Antibody mutations at a helical surface of SWC7

The target is SWR1-complex protein 7 (SWC7) from Kluyveromyces lactis: MSTQNDSIALLLLQITLYHQQELAHADSSLSLDELLVEPIVDNTVVEKFTSHSMVQIYAPELAPLNIRSIKGLISDLFTNTNIQEPKNLITLANHYYSERLNYLQEEKIPELIQQMKDEYRKLAE

The starting binder is an antibody Fv with heavy and light variable domains: VH: EVQLVESGGGLVQPGGSLRLSCAASGFTFSSYNMNWVRQAPGKGLEWVSYITTDSDFIYYADSVKGRFTISRDNAKNSLSLQMNSLRDEDTAVYYCARDSTKVTGMLNEYYGMDVWGQGTTVTVSS VL: DIQMTQSPSSVSASVGDRVTITCRASQGIRSWLAWYQQKPGKAPKFLIYKASSLQSGVPSRFSGSGSGTDFTLTISSLQPEDFATYYCQQSHRRPWTFGGGTKVEIK

A model of the two together, with the target as the first chain:
Amino acid sequence: MSTQNDSIALLLLQITLYHQQELAHADSSLSLDELLVEPIVDNTVVEKFTSHSMVQIYAPELAPLNIRSIKGLISDLFTNTNIQEPKNLITLANHYYSERLNYLQEEKIPELIQQMKDEYRKLAE
Amino acid sequence: EVQLVESGGGLVQPGGSLRLSCAASGFTFSSYNMNWVRQAPGKGLEWVSYITTDSDFIYYADSVKGRFTISRDNAKNSLSLQMNSLRDEDTAVYYCARDSTKVTGMLNEYYGMDVWGQGTTVTVSS
Amino acid sequence: DIQMTQSPSSVSASVGDRVTITCRASQGIRSWLAWYQQKPGKAPKFLIYKASSLQSGVPSRFSGSGSGTDFTLTISSLQPEDFATYYCQQSHRRPWTFGGGTKVEIK
């Protein structure tokens, strides 16, 4: 639920961030520092996100979204994500990356370890 | 073995057209951005064109813009350069080159071109 | 466009010599500089990326340094197989541009 939402948020931020870097790399009139705060979102970003296997499998309700809706999702990430650093695509992406690692470390890995211990006990009996 | 093999070079008259191909093997072609680079006889290297993995960014040197078209077919592991309205100054060895961009900590790092073909020669005779 | 100026245009050297080649960018490119080696009739070979990082399989006698606008390639002890033309290339902005080359010749 929230960890899948964090992974989907991270995917959207990474696709958007990669896109801004390519734009700035090719066009010297574009400032990456400005794009990190006010990203250009076009149909390329939308198609890469909505067609991605993570979206198709784990968030299929997002697959039919249009460019206005995807811009809205990005705006919501800027508005609703609570972090101490100045907000930009990098700091937001690092936040969701850290939230994903936290879930693995605190919940998923302990759950798997307990499953292994239970199976070992069954074999020893 | 990682390999790039260019083909399609030859002799052509000014104003003519030629299509170059580059066959990739030994790596996941669809995961790499690609470049064309040329070298006129006795001269240095000149970047010609660039295409991303899914063809969403395509760039040309000003000297070829409007005349050359880069494309790729990821299903066939091939890169192409359609060259129209050829001029004497387009005479060169044309290299297909694999982009070595790496993502480090969310940022793209643009390292250059780590794998090159042996080149195909284009001669535009006046 | 970012212009790349290499010097010297050629150098005559003997096996065992230390060879230094310089490259200057017309504007700051941070550390986004690559070095290539090219032998006659052959494709360029990727030597160094990010100004100082050695590509896998390149001998340790090759090294790069610099940032901003001024960069160097050094061959600490020239070997027979190192006689070639060397090119720098900036990867900071499109279009990617190359230096004019430095030919290392046998003395």
């Amino acid at each position: 639920m929230s960890t899948q939402n964090d992974s989907i948020a991270l995917l959207l931020l990474q696709i958007t961030l990669y896109h801004q870097q390519e734009l700035a790399h090719a066009d010297s009139s574009l400032s990456l520092d400005e794009l990190l705060v006010e990203p250009i979102v076009d149909n390329t970003v939308v198609e890469k996100f909505t067609s991605h296997s993570m979206v198709q499998i784990y968030a299929p309700e997002l697959a039919p979204l249009n460019i206005r809706s995807i811009k809205g999702l990005i705006s919501d990430l800027f508005t609703n994500t609570n972090i101490q650093e100045p907000k930009n695509l990098i700091t937001l992406a690092n936040h969701y990356y850290s939230e994903r690692l936290n879930y693995l470390q605190e919940e998923k890995i302990p759950e798997l370890i307990q499953q292994m211990k239970d199976e070992y006990r069954k074999l020893a009996e | 073995e990682v390999q790039l093999v260019e083909s399609g070079g030859g002799l052509v008259q000014p104003g003519g057209s030629l299509r170059l191909s580059c066959a990739a093997s030994g790596f996941t072609f669809s995961s790499y951005n690609m470049n064309w680079v040329r070298q006129a006889p006795g001269k240095g290297l000149e970047w010609v064109s660039y295409i991303t993995t899914d063809s969403d960014f395509i760039y040309y040197a000003d000297s070829v813009k409007g005349r050359f078209t880069i494309s790729r077919d990821n299903a066939k592991n091939s890169l192409s350069l359609q060259m129209n309205s050829l001029r004497d100054e387009d005479t060169a060895v044309y290299y297909c080159a694999r982009d070595s961009t790496k993502v480090t900590g969310m940022l793209n790092e643009y390292y250059g071109m780590d794998v090159w073909g042996q080149g195909t020669t284009v001669t535009v005779s006046s | 466009d970012i212009q790349m100026t290499q010097s010297p245009s050629s150098v005559s050297a003997s096996v065992g010599d230390r060879v230094t080649i310089t490259c200057r960018a017309s504007q700051g490119i941070r550390s986004w500089l690559a070095w290539y080696q090219q032998k006659p009739g052959k494709a360029p070979k990727f030597l160094i990326y990010k100004a100082s990082s050695l590509q896998s399989g390149v001998p340790s006698r090759f090294s790069g340094s610099g940032s901003g606008t001024d960069f160097t390639l050094t061959i600490s002890s020239l070997q027979p197989e190192d006689f070639a033309t060397y090119y720098c290339q900036q990867s900071h902005r499109r279009p990617w541009t190359f230096g004019g080359g430095t030919k290392v010749e046998i003395k």

The site is mostly helical. It centers on target residues L17 to A26, with T44 and K48 forming one neighboring patch and I90, A93 and Y97 another. Antibody residues are always marked heavy or light, and all others belong to the target. Numbering runs sequentially along each chain and follows no antibody scheme. All structures and effects on binding are computed estimates, untested by experiment. Each design is made from the template, the best sequence so far.

1. Q: Heavy F57 rests against H19, E22 and L23, heavy N108 against Y18 and Q21, and light R94 against H25 and A26. Is a design with F to L at heavy position 57, N to Q at heavy position 108 and R to M at light position 94 predicted to bind worse than the template? A: Yes, far worse, and the template stays. The antibody cannot be placed reliably on the target, so contacts cannot tell us which mutation is responsible.

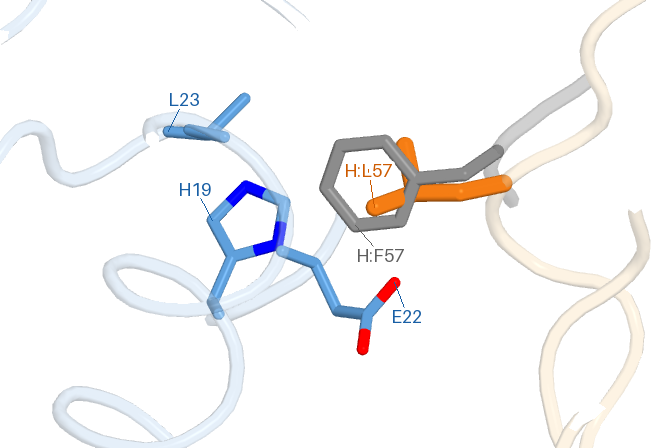
F to L at heavy position 57 beside target H19, E22 and L23, with the old side chain gray, the new one orange and target residues blue. Only one of the repeated predictions is pictured each time, with dashes for its possible hydrogen bonds; only those that persist from model to model count as bonds in the text.

2. Q: Heavy F57 and heavy N108 start with those same contacts, while light S91 only grazes H25. Briefly, what do F to H at heavy position 57, N to T at heavy position 108 and S to Q at light position 91 do to predicted binding? A: They impair it greatly, and the template stays. Again no dependable arrangement emerges, and the mutations cannot be judged separately.

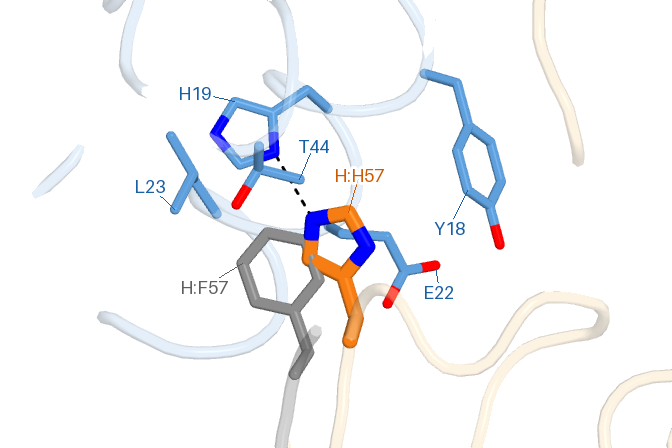
F to H at heavy position 57, with target Y18, H19, E22, L23 and T44.

3. Q: Heavy T52 brushes E22, heavy F57 lies against H19, E22 and L23, and heavy Y110 touches H25 and hydrogen-bonds to E22. Would T to N at heavy position 52, F to Y at heavy position 57 and Y to W at heavy position 110 help or hurt the modeled interaction? A: Help, and this becomes the template. Heavy Y57 contacts Y18, H19, E22 and T44 and hydrogen-bonds to H19. Heavy W110 covers Q21, E22 and H25 without the old hydrogen bond, while heavy N52 just reaches Y18. Keeping a ring at heavy position 57 while adding a hydroxyl plausibly suits this partly polar surface, though the gain belongs to the mutations jointly.

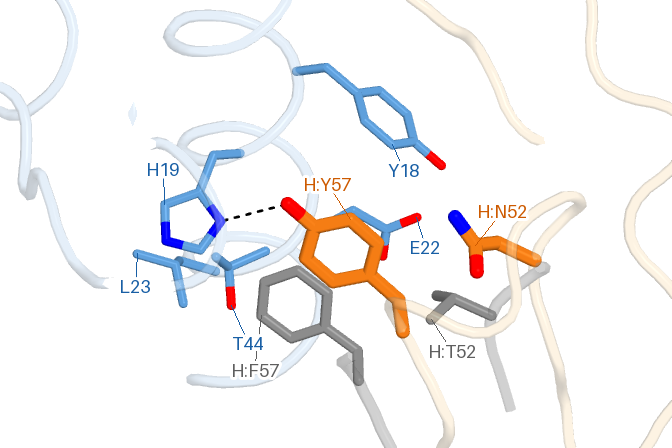
F to Y at heavy position 57 and T to N at heavy position 52, with target Y18, H19, E22, L23 and T44.

4. Q: Heavy N108 touches Y18 and bonds through its backbone to Q21. Light H92 and light R94 hydrogen-bond to H25, and the arginine now forms a salt bridge with E22. Is predicted binding diminished by N to Y at heavy position 108, H to L at light position 92 and R to F at light position 94? A: Yes, slightly, so the template stands. The backbone bonds at these positions survive, but light F94 cannot replace the arginine's polar side-chain contacts, which may explain the small loss.

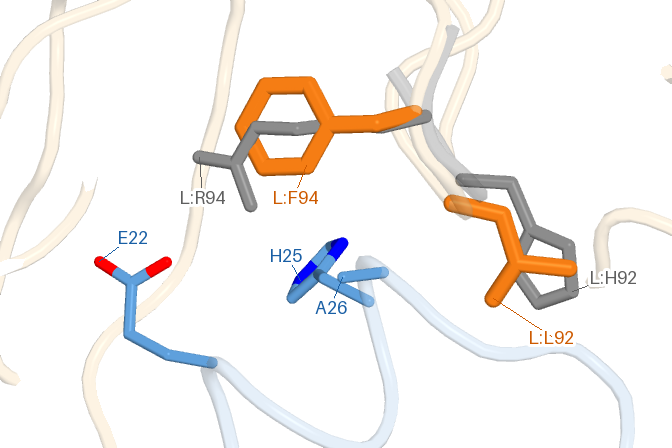
R to F at light position 94 and H to L at light position 92, with target E22, H25 and A26.

5. Q: Heavy L107 nestles against L17, Q21 and I90. Is L to S at heavy position 107 harmful or helpful to the modeled complex? A: Very harmful, and leucine stays. The antibody's placement becomes uncertain. A small polar serine probably cannot cover the hydrophobic surface that leucine buries.

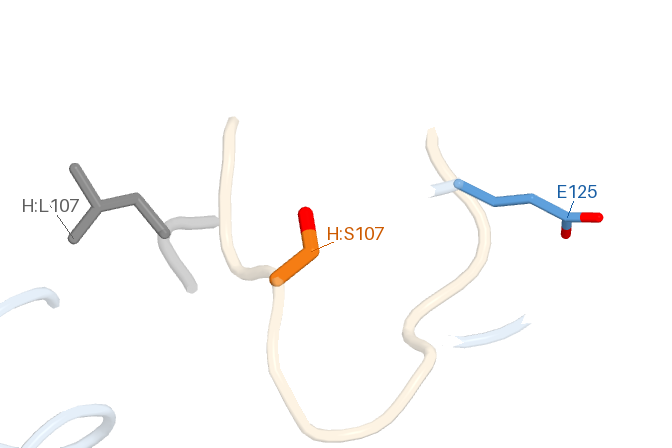
L to S at heavy position 107, with the old binder laid onto the new pose and target E125 drawn.

6. Q: Heavy N108 meets Y18 and Q21, light R94 engages E22 and H25, and light W96 leans on H25. Is a design with N to Q at heavy position 108, R to Y at light position 94 and W to Y at light position 96 expected to bind worse than the template? A: No, better, and it becomes the template. Heavy Q108 fits against both Y18 and Q21. Light Y94 replaces the E22 salt bridge with a hydrogen bond and touches H25 and A26, while light Y96 stays against H25. Tyrosine at light position 94 may suit the site by offering both a ring and a polar partner for E22, but its effect is not isolated.

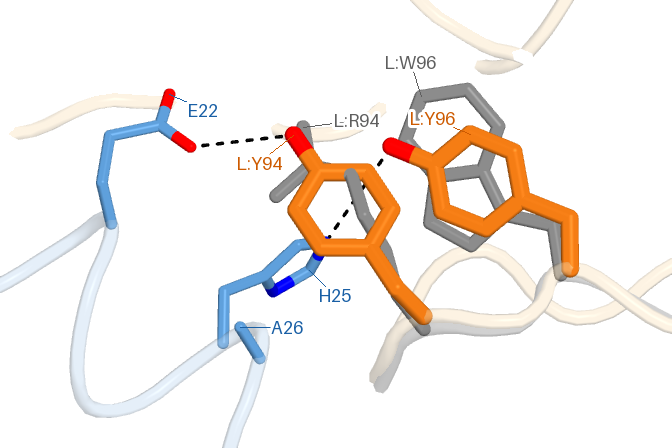
R to Y at light position 94 and W to Y at light position 96, with target E22, H25 and A26.

7. Q: Heavy M106, in the third heavy-chain binding loop, lies among L17, A93, N94 and Y97, its backbone bonded to Q21. Briefly, what does M to Y at heavy position 106 do to predicted binding? A: Essentially nothing, and methionine stays. The tyrosine reaches Q14 and hydrogen-bonds to N94 and the A93 backbone, but loses Y97. These changes may cancel, especially as polar groups must shed water to pair up.

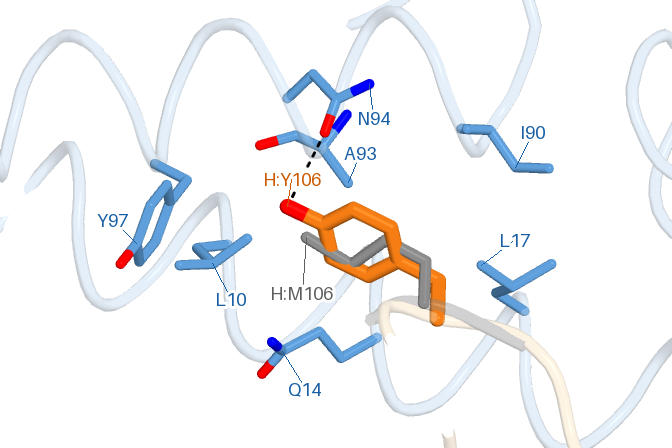
M to Y at heavy position 106, with target L10, Q14, L17, I90, A93, N94 and Y97.

8. Q: With heavy M106 still among L17, A93, N94 and Y97, would M to F at heavy position 106 help or hurt the modeled interaction? A: Neither, really, so the template is unchanged. The ring keeps those neighbors and adds L10 and Q14, while contacts around Y18 rearrange. Wider reach alone seems insufficient here.

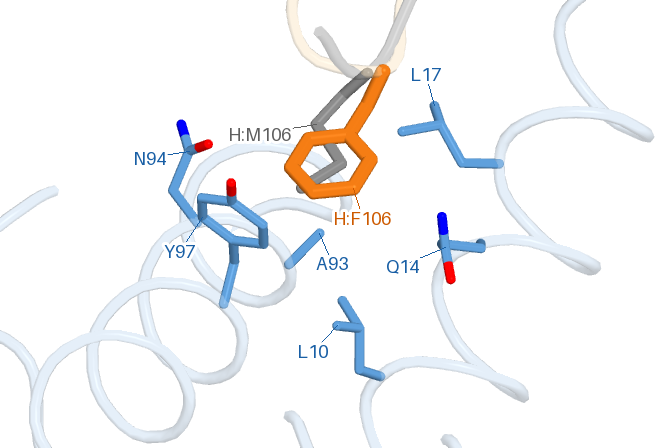
M to F at heavy position 106, with target L10, Q14, L17, A93, N94 and Y97.

9. Q: Light S91 now hydrogen-bonds to H25 through its backbone. Is predicted binding diminished by S to Q at light position 91? A: No, it is about the same, and serine stays. Glutamine keeps the bond, probably because a backbone contact asks little of the side chain.

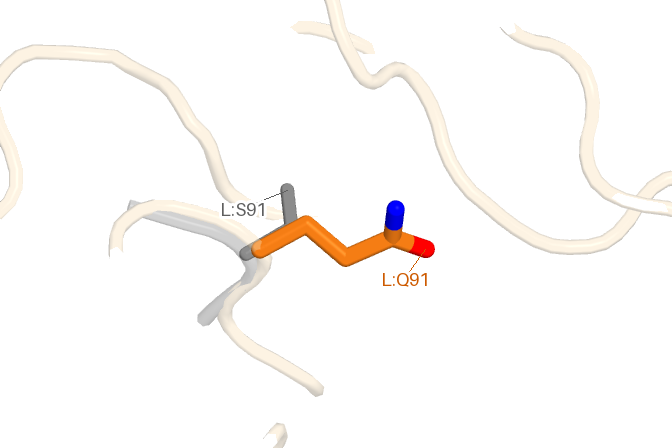
S to Q at light position 91, with no target residue close enough to be drawn.

10. Q: Heavy N52 skims Y18, heavy Q108 contacts Y18 and Q21, and light Y96 rests on H25. Taken together, are N to V at heavy position 52, Q to N at heavy position 108 and Y to W at light position 96 harmful or helpful to the modeled complex? A: Very harmful, and the template holds. Heavy V52 makes only glancing contact, heavy N108 keeps its backbone bond to Q21 but loses the close fit, and light W96 has no stable partner. Undoing part of design 6 may loosen the hold around Q21 and H25, although the valine could also contribute.

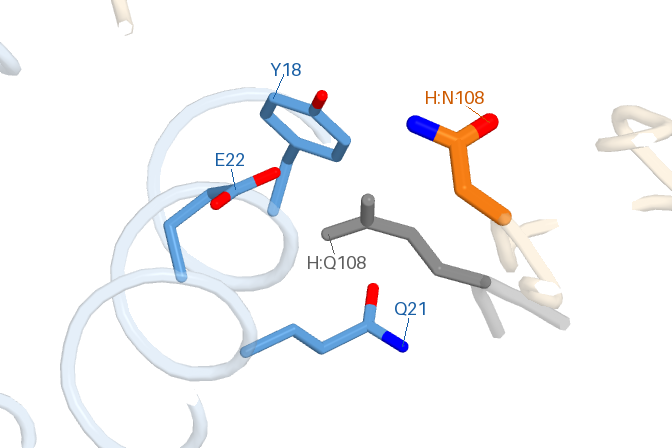
Q to N at heavy position 108, with target Y18, Q21 and E22.

11. Q: Heavy M106 still touches L17, A93, N94 and Y97. Is a design with M to W at heavy position 106 predicted to bind worse than the template? A: No, better, and it becomes the template. Tryptophan spans L10, Q14, L17, A93 and Y97, keeps the backbone bond to Q21 and hydrogen-bonds to N94. Its indole appears to combine phenylalanine's reach with a polar contact like tyrosine's, where neither sufficed alone.

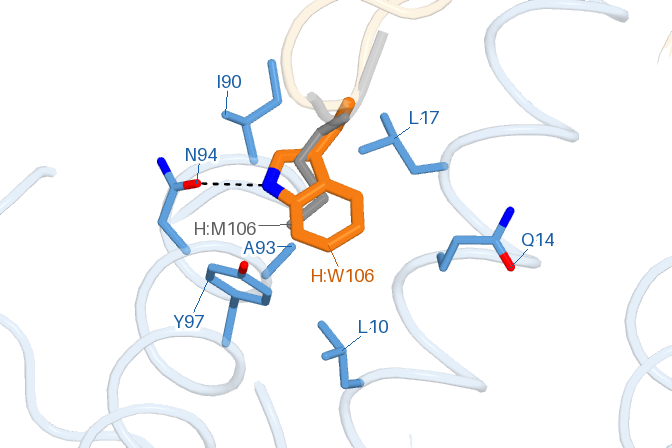
M to W at heavy position 106, with target L10, Q14, L17, I90, A93, N94 and Y97.

12. Q: Heavy D56 forms a salt bridge with K48, heavy Q108 meets Y18 and Q21, and light R93 touches S28 and bonds to the A24 backbone. Briefly, what do D to E at heavy position 56, Q to M at heavy position 108 and R to S at light position 93 do to predicted binding? A: They impair it, and the template stays. Heavy E56 touches T44 and K48 without the salt bridge, and light S93 loses the A24 bond. These polar losses may outweigh the broader contact of heavy M108 with Y18, Q21 and E22.

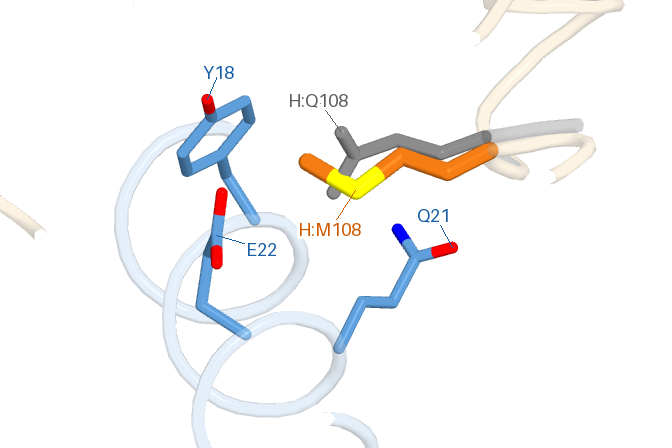
Q to M at heavy position 108, with target Y18, Q21 and E22.

13. Q: Heavy W106 spans the patch that includes L10 and Y97, while light Y96 both rests on H25 and hydrogen-bonds to it. Is predicted binding diminished by W to Y at heavy position 106 and Y to H at light position 96? A: Yes, and neither is kept. Both positions retain their hydrogen bonds, but heavy Y106 loses L10 and Y97, and light H96 no longer lies snugly against H25. The smaller rings probably bury less surface, though their shares of the loss are unknown.

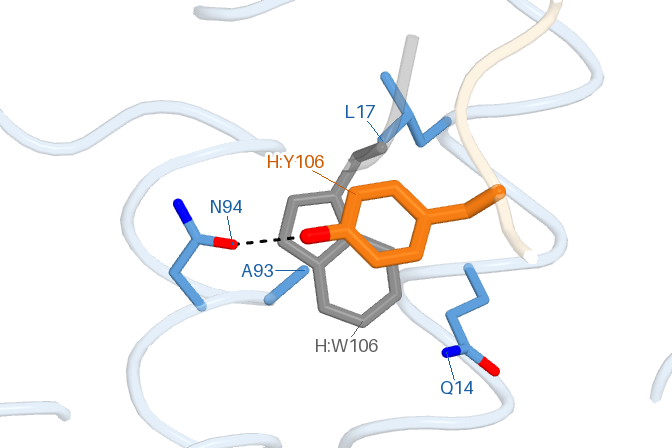
W to Y at heavy position 106, with the old binder laid onto the new pose and target Q14, L17, A93 and N94 drawn.

14. Q: Heavy L107, now next to a tryptophan, contacts Q21 and I90. Would L to S at heavy position 107 help or hurt the modeled interaction in this setting? A: Hurt, greatly, and leucine stays. Serine scarcely reaches Q21, while heavy W106 picks up I90 and loses Y97. As in design 5, lost hydrophobic bulk is the likely cause, and the larger neighbor does not make up for it.

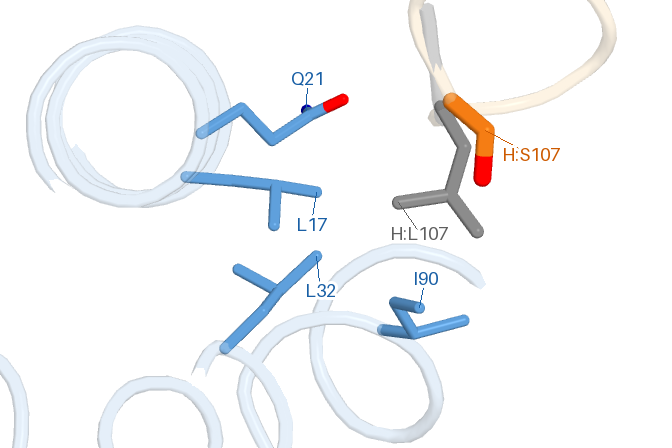
L to S at heavy position 107, with target L17, Q21, L32 and I90.

The best overall is design 11, which also carries the mutations of designs 3 and 6 and is predicted to bind far better than the start: VH: EVQLVESGGGLVQPGGSLRLSCAASGFTFSSYNMNWVRQAPGKGLEWVSYINTDSDYIYYADSVKGRFTISRDNAKNSLSLQMNSLRDEDTAVYYCARDSTKVTGWLQEWYGMDVWGQGTTVTVSS VL: DIQMTQSPSSVSASVGDRVTITCRASQGIRSWLAWYQQKPGKAPKFLIYKASSLQSGVPSRFSGSGSGTDFTLTISSLQPEDFATYYCQQSHRYPYTFGGGTKVEIK

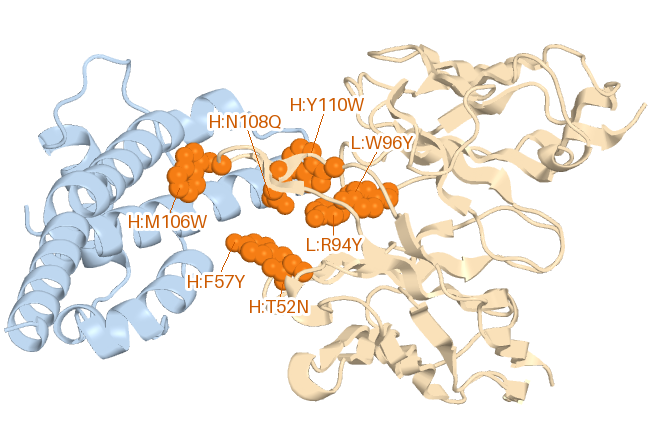
The whole final complex, with the target pale blue, the binder pale orange and side chains that differ from the start as orange spheres.

What does this target want from a binder? The clearest predictions, from single mutations, favor tryptophan at heavy position 106, covering a broad patch while bonding to N94, and a hydrophobic leucine at heavy position 107 against I90. Grouped mutations favor tyrosine at heavy position 57 beside H19, glutamine at heavy position 108 beside Y18 and Q21, and aromatic residues around H25: heavy W110, light Y94 and light Y96, with the tyrosines also supplying hydrogen bonds.

The predictions lean toward keeping heavy D56, which joins heavy D54 in pairing with K48, and light R93, which reaches the A24 backbone. Light position 91 binds through its backbone and accepts serine or glutamine. They argue most strongly against a small polar residue at heavy position 107 and, more tentatively, against shrinking the rings at heavy position 106 and light position 96 or removing the polar partners of E22 and K48.